The target is a DNA-binding protein from Bacillales, possibly a single domain of it: MKEIDKYMTPSEAAFYWGIPRETIKNKYSPSLMNEKQINDLKRMLQEGLVKYFLHPEGKRKEWIISRQAMYEWFGEPKGK

The starting antibody Fv, numbered sequentially along each chain, is: VH: QITLKESGPTLVKPTQTLTLTCTFSGFSLDSVKSVTSWIRQPPGKALEWLASISNDDDKAYNPSLKSRLTVTKDTSKNQVVLTMTNMDPVDTATYYCARTVVHKNHYWGQGTLVTVSS VL: DIQMTQSPSSLSTSVGDRVTITCRASQDILAELAWYQQKPGKAPKLLIYDAEGLQSGVASRFSGSGSGTDFTFTISSLQPEDVATYFCQQFVGMKTTFGQGTKLEIK

Here is the predicted structure of the unmutated complex.
Amino acid sequence: MKEIDKYMTPSEAAFYWGIPRETIKNKYSPSLMNEKQINDLKRMLQEGLVKYFLHPEGKRKEWIISRQAMYEWFGEPKGK
Amino acid sequence: QITLKESGPTLVKPTQTLTLTCTFSGFSLDSVKSVTSWIRQPPGKALEWLASISNDDDKAYNPSLKSRLTVTKDTSKNQVVLTMTNMDPVDTATYYCARTVVHKNHYWGQGTLVTVSS
Amino acid sequence: DIQMTQSPSSLSTSVGDRVTITCRASQDILAELAWYQQKPGKAPKLLIYDAEGLQSGVASRFSGSGSGTDFTFTISSLQPEDVATYFCQQFVGMKTTFGQGTKLEIK
């Protein structure tokens, strides 16, 4: 597996895991999280399991999700 | 259309307990992932967060007021309820409920002025 | 707990001027920040969500920017109807906090 293939857009992650995009989005939406969930997300950001970019001219965060983050959140991908 | 409305007493005597209700219209309280917050604003002063409750019944309280606050929800009535004990004249403020439903949807009630005096 | 420090506390300027207001968070808030306008006797009105997103129905002269701990709200060309108090709110999790507000006036 190439190094870049370890990382996905939210749309790719939803496709490969067979999980609704909204369900994945809840894993990186801080405003709706309790304290434990916030701490988990901050840990994953620090460990490089997820990242976001907020472009100065952009309207919202753009997220990249590692396969390891998806495994930790949801386990094995469906049929893969 | 989603709306929020605060209800409860407008005049409270010192030492009494304040109970405020936030009633939701246009959606079910537990139909989406959301957080409801209680916020107050003394006349001419900044907004102060009091308490929050999620659709999953997770709760958070302002640490300086935690011993006086209880937040609950009643899904069958589409309501969130704040209780604040031992009211004092310095607690005179407009009390708001507000709701975050999705990333960009932040809804506020119109507010209710609560006056605490003898 | 996350502290929000807003500046300036008040600002008096002319119609057509560019207005800039800042909020600084005591720690990284993951760009979970909104900007509000509040007129006397009214509930706050959301202008900007997620630091930079313009709320539907809000005039394009309003904008937000920033990341990490430092956030800026701008009115590109001040209009008479923009006289109000402006403030930020962070919502990293369920414990939200507010800036103290900026009272904006026209001289």

All structures and outcomes below are computed predictions, plausible but untested by experiment.

Candidate 1 carries light p.Leu30Arg in CDR-L1. The starting design, which is the first template, cannot be placed reliably on the target, so the leucine has no assignable partners. The candidate ranks lower and is set aside. Its placement is also uncertain, and no contact explains why a long cation does worse here than a hydrophobic side chain.

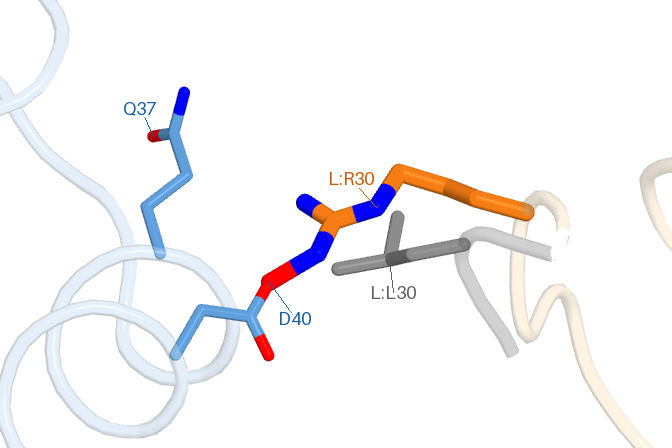
Light p.Leu30Arg with target Gln37 and Asp40 in blue, the old side chain in gray and the new in orange, with the old binder superimposed on the new pose. Here and below, any dashes link polar atoms that lie close in one sampled model; the discussion ignores those that don't recur across predictions.

Candidate 2 reverses a charge in CDR-H3 with heavy p.Lys104Asp. The lysine's partners are likewise unknown. This design outperforms the template in silico and takes its place. The aspartate forms a hydrogen bond to target Ser31, and with target Arg60 nearby, an acid probably suits the local charge better than a base does.

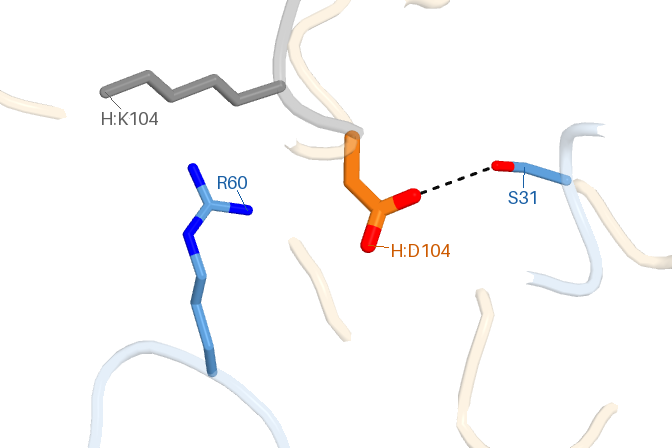
Heavy p.Lys104Asp with target Ser31 and Arg60.

Candidate 3 introduces light p.Glu52Val in CDR-L2, where the glutamate lies against target Leu54. It is a far better predicted binder and becomes the template. Valine keeps that contact and adds target Lys59. Elsewhere, heavy His103 meets target Arg60 and light Lys95 pairs with target Glu35, while some light-chain contacts with target Lys42, Lys59 and Lys61 lapse. A carboxylate is costly to strip of water beside a leucine, so the likely advantage is a nonpolar group facing a nonpolar surface.

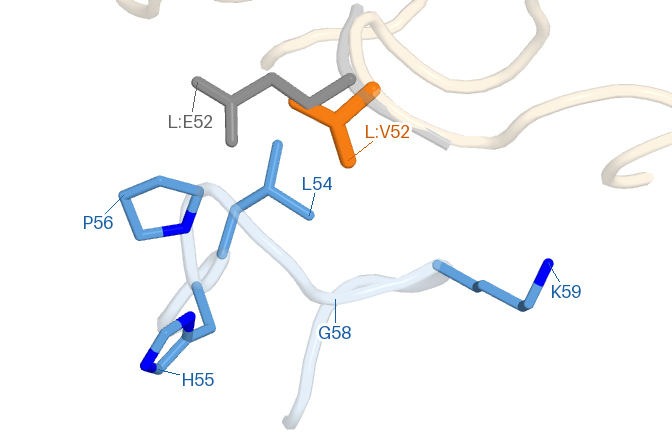
Light p.Glu52Val with target Leu54, His55, Pro56, Gly58 and Lys59.

Candidate 4 combines heavy p.Val101Asp + light p.Gly53Thr. The CDR-H3 valine hydrogen-bonds through its backbone to target Ser31, and the CDR-L2 glycine only grazes target Gly58 and Lys59. The calculation favors the pair, and both substitutions enter the template. Threonine hydrogen-bonds to the backbone of target Lys59 and rests against that residue and target Arg60. The aspartate merely brushes target Leu32, but its loop rearranges its contacts, with heavy Val102 trading target Leu32 for Glu22. The threonine offers the more direct explanation, although neither substitution is tested alone.

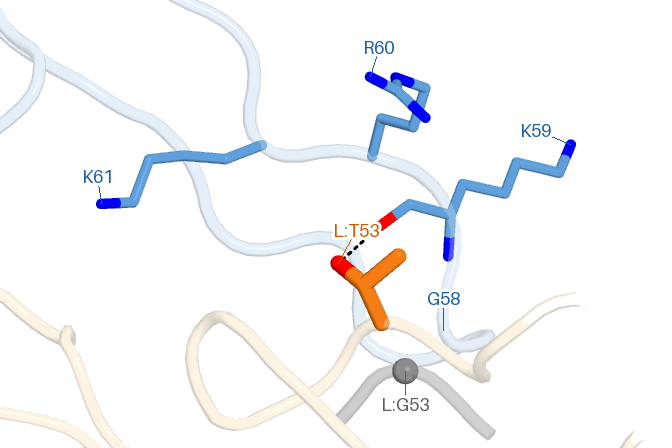
Light p.Gly53Thr with target Gly58, Lys59, Arg60 and Lys61.

In candidate 5, light p.Phe91Leu replaces a CDR-L3 ring that rests on target Ser31. The ranking hardly moves, and the template is kept. Leucine only skims target Pro30 and Ser31, and light Met94 loses its main-chain hydrogen bond to the latter, while heavy Val102 regains target Leu32. Neither the ring nor that bond appears indispensable.

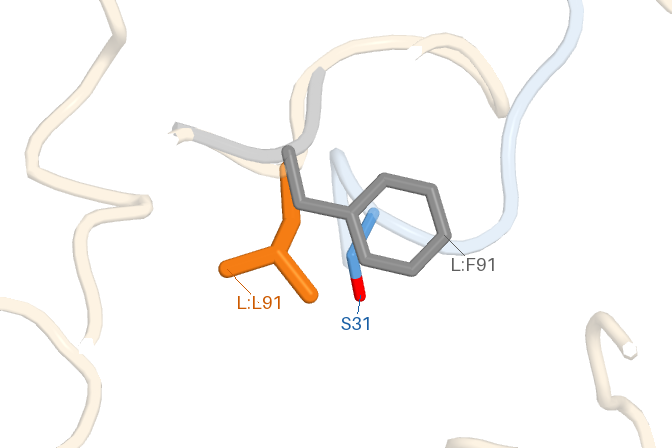
Light p.Phe91Leu beside target Ser31.

Candidate 6 carries heavy p.Thr100Ala + light p.Val92Ile. The CDR-H3 threonine contacts target Leu32, and the CDR-L3 valine contacts target Ile38 on a helix. The pair ranks about level with the template and is not adopted. Alanine scarcely reaches target Leu32, isoleucine stays on target Ile38, and light Leu30 picks up target Leu45. Both changes may be tolerated, or a small loss may cancel a small gain.

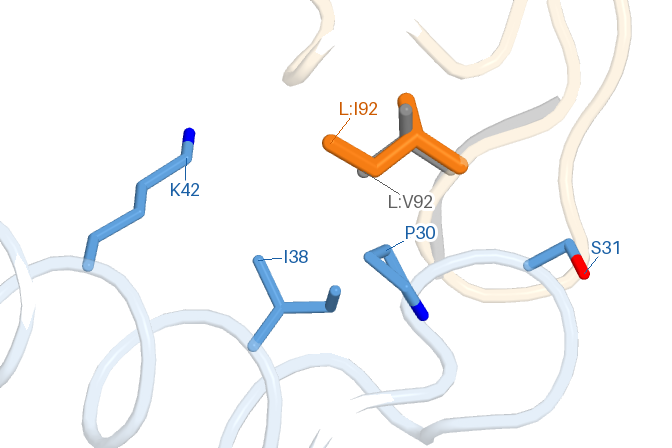
Light p.Val92Ile with target Pro30, Ser31, Ile38 and Lys42.

Candidate 7 alters CDR-H1 with heavy p.Ser34Gly + heavy p.Val35Ser. The original serine is at the edge of contact with target Leu32, whereas the valine sits against it. This candidate underperforms in silico. Both new residues touch the target only lightly, and heavy Lys33 and Thr100 also lose target Leu32. Thinner nonpolar cover over that leucine is a plausible cause, though added flexibility from glycine may contribute.

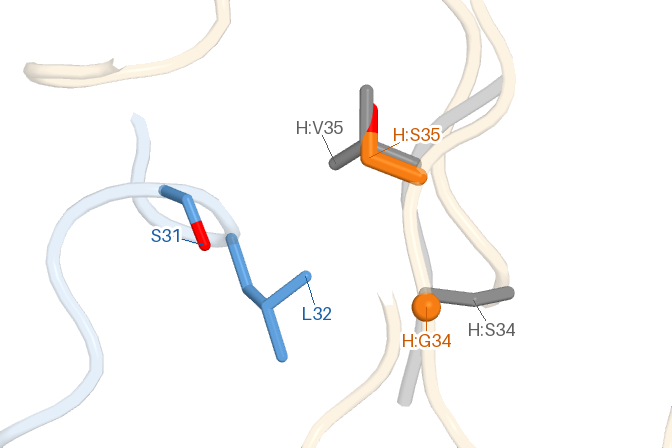
Heavy p.Ser34Gly + heavy p.Val35Ser with target Ser31 and Leu32.

Candidate 8 makes the CDR-L2 substitution light p.Asp50Gln. In the current template, the aspartate forms a salt bridge with target Lys61. The calculation shows no clear preference, so the template stands. Glutamine remains against the lysine and hydrogen-bonds to it, while contact with target Arg60 shifts to light Val52 from light Thr53 and heavy Asp104. A charge seems unnecessary at light position 50.

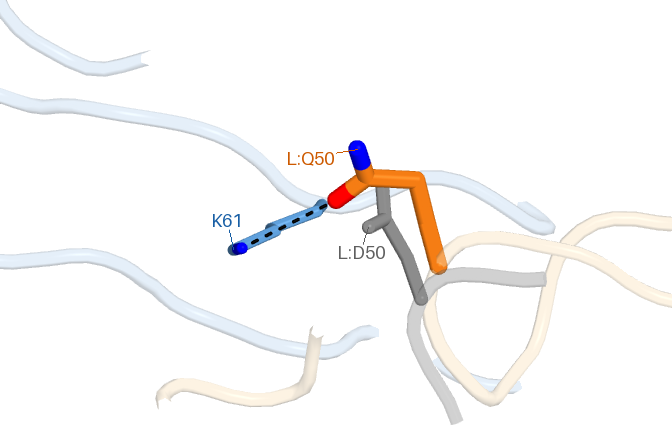
Light p.Asp50Gln beside target Lys61.

Candidate 9, heavy p.Val102Gly, removes a CDR-H3 side chain that lies across target Glu22 and Lys25, on successive turns of a helix. The valine's backbone also hydrogen-bonds to that lysine. The result is a poorer predicted binder. Glycine preserves the hydrogen bond but none of the packing, which suggests that the side chain matters, by covering the helix, restraining the loop, or both.

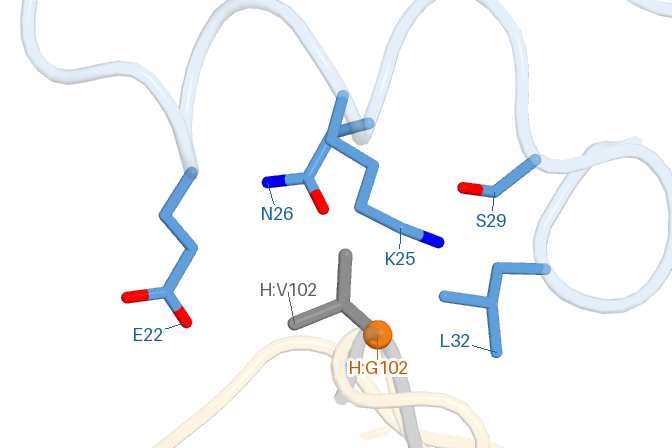
Heavy p.Val102Gly with target Glu22, Lys25, Asn26, Ser29 and Leu32.

Candidate 10 uses light p.Phe91Gln to put a polar amide in place of the ring adjoining target Ser31. It ranks about the same as the template and is not carried forward. Glutamine maintains the contact with the serine. Since phenylalanine, leucine and glutamine fare alike, this small polar target residue apparently demands little of its neighbor.

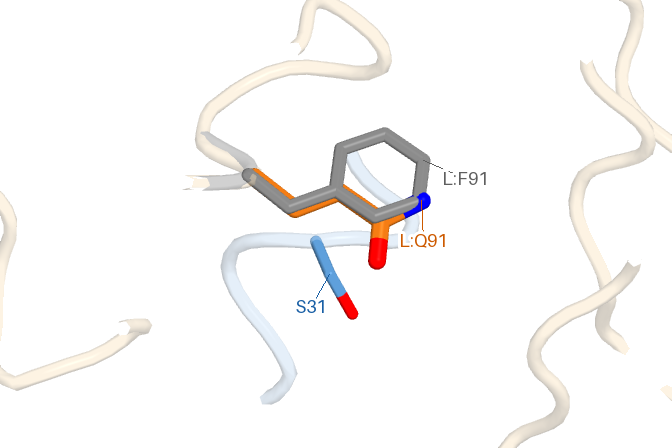
Light p.Phe91Gln beside target Ser31.

In candidate 11, light p.Asp50Ala deletes the carboxylate paired with target Lys61. Predicted binding is essentially unchanged, and the template keeps its aspartate. Alanine loses the lysine and makes only glancing contact with target Leu54. Together with the glutamine variant, this suggests that the salt bridge adds little, perhaps because its attraction only just repays the cost of desolvating two charges.

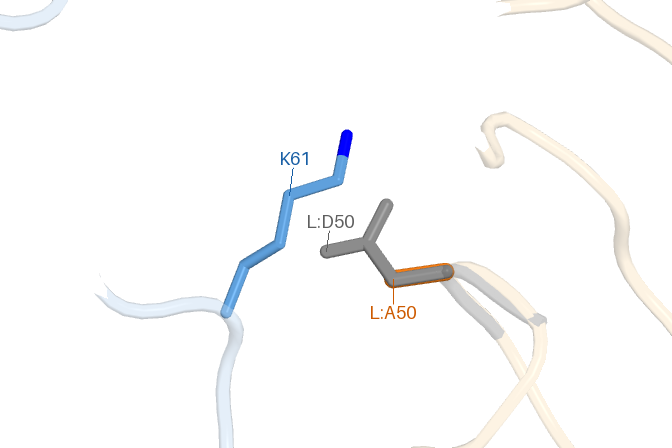
Light p.Asp50Ala with target Lys61.

Candidate 12, light p.Glu32Ala, shortens a CDR-L1 residue that touches target Pro30 and also forms a salt bridge with target Lys61. It performs on a par with the template in silico and does not replace it. Alanine retains the proline contact without the ion pair. Either acid near this lysine thus seems dispensable singly, although no candidate removes both.

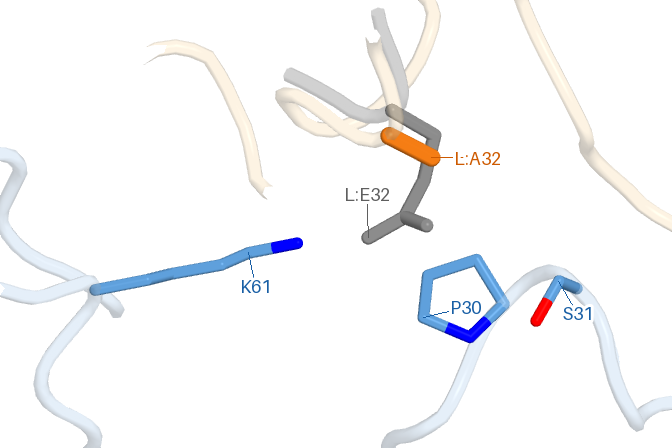
Light p.Glu32Ala with target Pro30, Ser31 and Lys61.

Candidate 13 joins heavy p.Val102Gln + light p.Met94Trp. The valine covers target Glu22 and Lys25, and the CDR-L3 methionine shares a main-chain hydrogen bond with target Ser31. The calculation strongly disfavors the combination. Glutamine keeps the backbone bond to target Lys25 and adds a hydrogen bond to target Asn26, but the packing goes, as does the bond from heavy His103 to target Glu22. Tryptophan gives up the main-chain bond and spreads over target Leu32, Met33 and Asn34. Lost helix packing and the bulk of the indole may both contribute, in unknown shares.

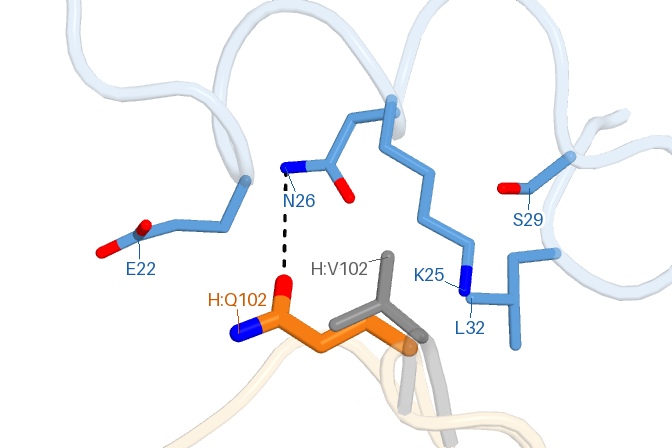
Heavy p.Val102Gln with target Glu22, Lys25, Asn26, Ser29 and Leu32.

Candidate 14, heavy p.Val102Arg, exchanges the same valine over target Glu22 and Lys25 for a long cation. It ranks below the template. Arginine forms a salt bridge with target Glu22, but its hold on target Lys25 is gone, and heavy His103 loses its contacts with the glutamate. The new ion pair probably displaces more than it supplies.

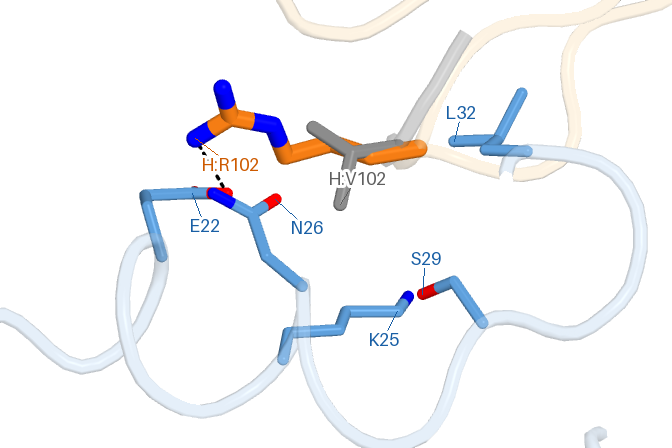
Heavy p.Val102Arg with target Glu22, Lys25, Asn26, Ser29 and Leu32.

Candidate 15 carries heavy p.Asp104Tyr + light p.Gly93Tyr. In the current template the aspartate bridges target Lys25 and Arg60, while the CDR-L3 glycine bonds backbone to backbone with target Pro30. The design is a much poorer predicted binder. Heavy Tyr104 leans on target Lys25 without either salt bridge, and light Tyr93 meets target Ile38 without the backbone bond. Light Ala31 also parts from target Tyr52 and Leu54. Lost charge pairing and bulk at a close main-chain approach are both reasonable causes, and this pair cannot distinguish them.

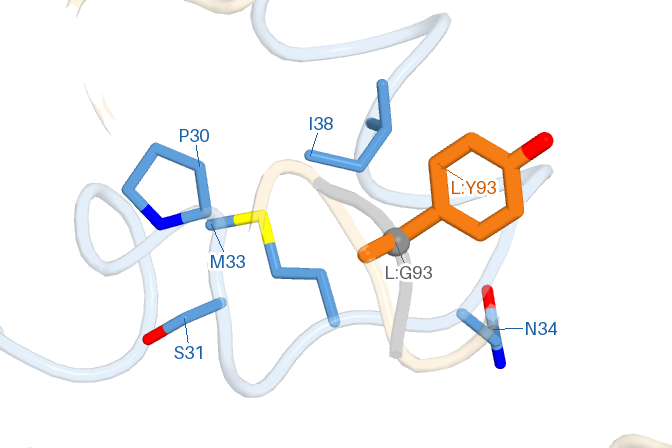
Light p.Gly93Tyr with target Pro30, Ser31, Met33, Asn34 and Ile38.

Candidate 16 introduces light p.Leu30Lys. The leucine now nestles against target Pro30 and Lys42, with its backbone hydrogen-bonded to target Lys61. In silico, the candidate underperforms. The new lysine makes only marginal contact with target Tyr52, and neighboring light Ala31 loses target Tyr52 and Leu54. As arginine also ranks lower here, a positive charge seems ill suited to this largely nonpolar patch bordered by lysines.

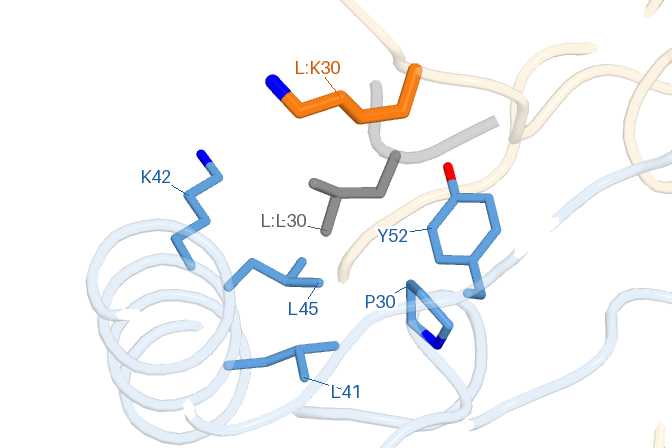
Light p.Leu30Lys with target Pro30, Leu41, Lys42, Leu45 and Tyr52.

Candidate 17 combines heavy p.Thr100His + light p.Phe91Leu, at residues that contact target Leu32 and Ser31, respectively. The calculation rates it about equal to the template, which is retained. Histidine lies against both target residues and hydrogen-bonds to the serine's backbone and side chain. The leucine again makes little contact, and light Met94 loses its bond to target Ser31. Because the leucine substitution alone is neutral, the histidine's extra bonds appear to bring little net benefit, possibly because they replace bonds to water.

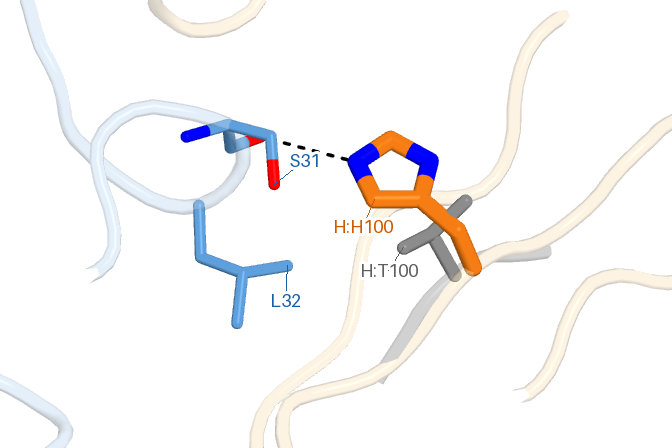
Heavy p.Thr100His with target Ser31 and Leu32.

Candidate 18 carries heavy p.Lys33Trp + light p.Glu32Gln. The CDR-H1 lysine runs along target Asn26 and Leu32, and the glutamate touches target Pro30 while pairing with target Lys61. The pair is disfavored by the calculation. Both new residues keep the packing partners of the old, but the salt bridge disappears, along with the contacts of heavy Thr100 with target Leu32 and light Met94 with target Ser31. The tolerance for alanine at light position 32 casts suspicion on the bulky tryptophan, although its effect is not isolated.

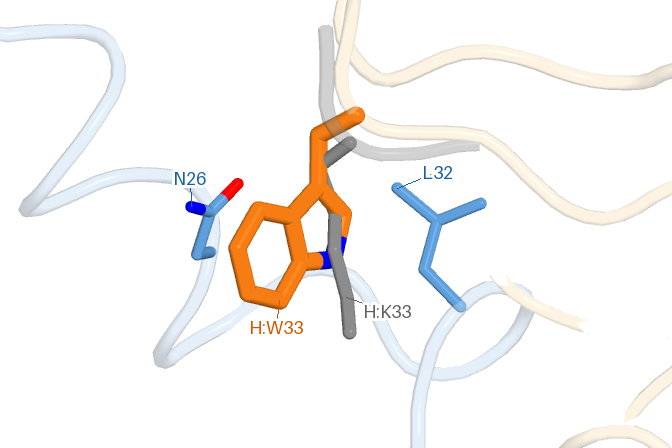
Heavy p.Lys33Trp with target Asn26 and Leu32.

The best design overall is candidate 4, which carries heavy p.Val101Asp + heavy p.Lys104Asp + light p.Glu52Val + light p.Gly53Thr. It ranks far higher than the starting design, and its interface is predicted with confidence.

Its sequence is: VH: QITLKESGPTLVKPTQTLTLTCTFSGFSLDSVKSVTSWIRQPPGKALEWLASISNDDDKAYNPSLKSRLTVTKDTSKNQVVLTMTNMDPVDTATYYCARTDVHDNHYWGQGTLVTVSS VL: DIQMTQSPSSLSTSVGDRVTITCRASQDILAELAWYQQKPGKAPKLLIYDAVTLQSGVASRFSGSGSGTDFTFTISSLQPEDVATYFCQQFVGMKTTFGQGTKLEIK

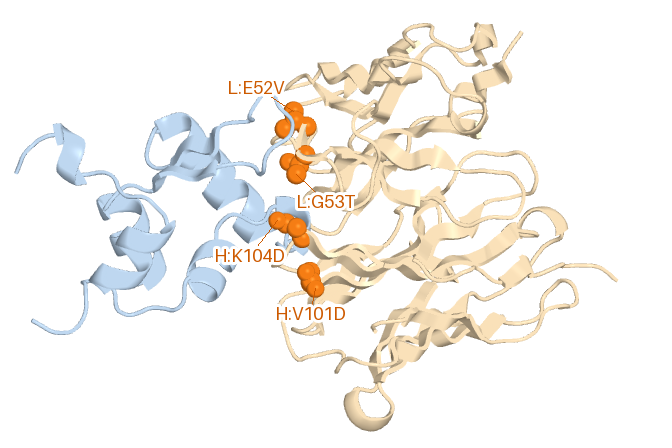
The whole final complex, with the target in pale blue, the binder in pale orange and the side chains that differ from the start as orange spheres.

Against this target, the predictions favor a binder that answers basic residues with a well-placed acid and covers nonpolar patches with aliphatic side chains. The clearest preferences are aspartate at heavy 104, between target Lys25 and Arg60, valine at light 52 against target Leu54, valine at heavy 102 across target Glu22 and Lys25, and leucine at light 30 beside target Pro30. Threonine at light 53, bonded to the backbone of target Lys59, is favored together with aspartate at heavy 101. Paired substitutions give less direct support for keeping heavy Val35 and Lys33 over target Leu32, and light Gly93 and Met94 along target Pro30 and Ser31.

The calculations are largely indifferent to the replacements tried at light 50, 91 and 92 and heavy 100, and to alanine at light 32. They disfavor cations at light 30, glutamate at light 52, lysine at heavy 104, and glycine or arginine at heavy 102. The steepest predicted losses come from pairs that put a large aromatic at light 93 or 94 while also altering heavy 104 or 102. An added hydrogen bond or salt bridge is not favored where it costs the close packing on the target's helix.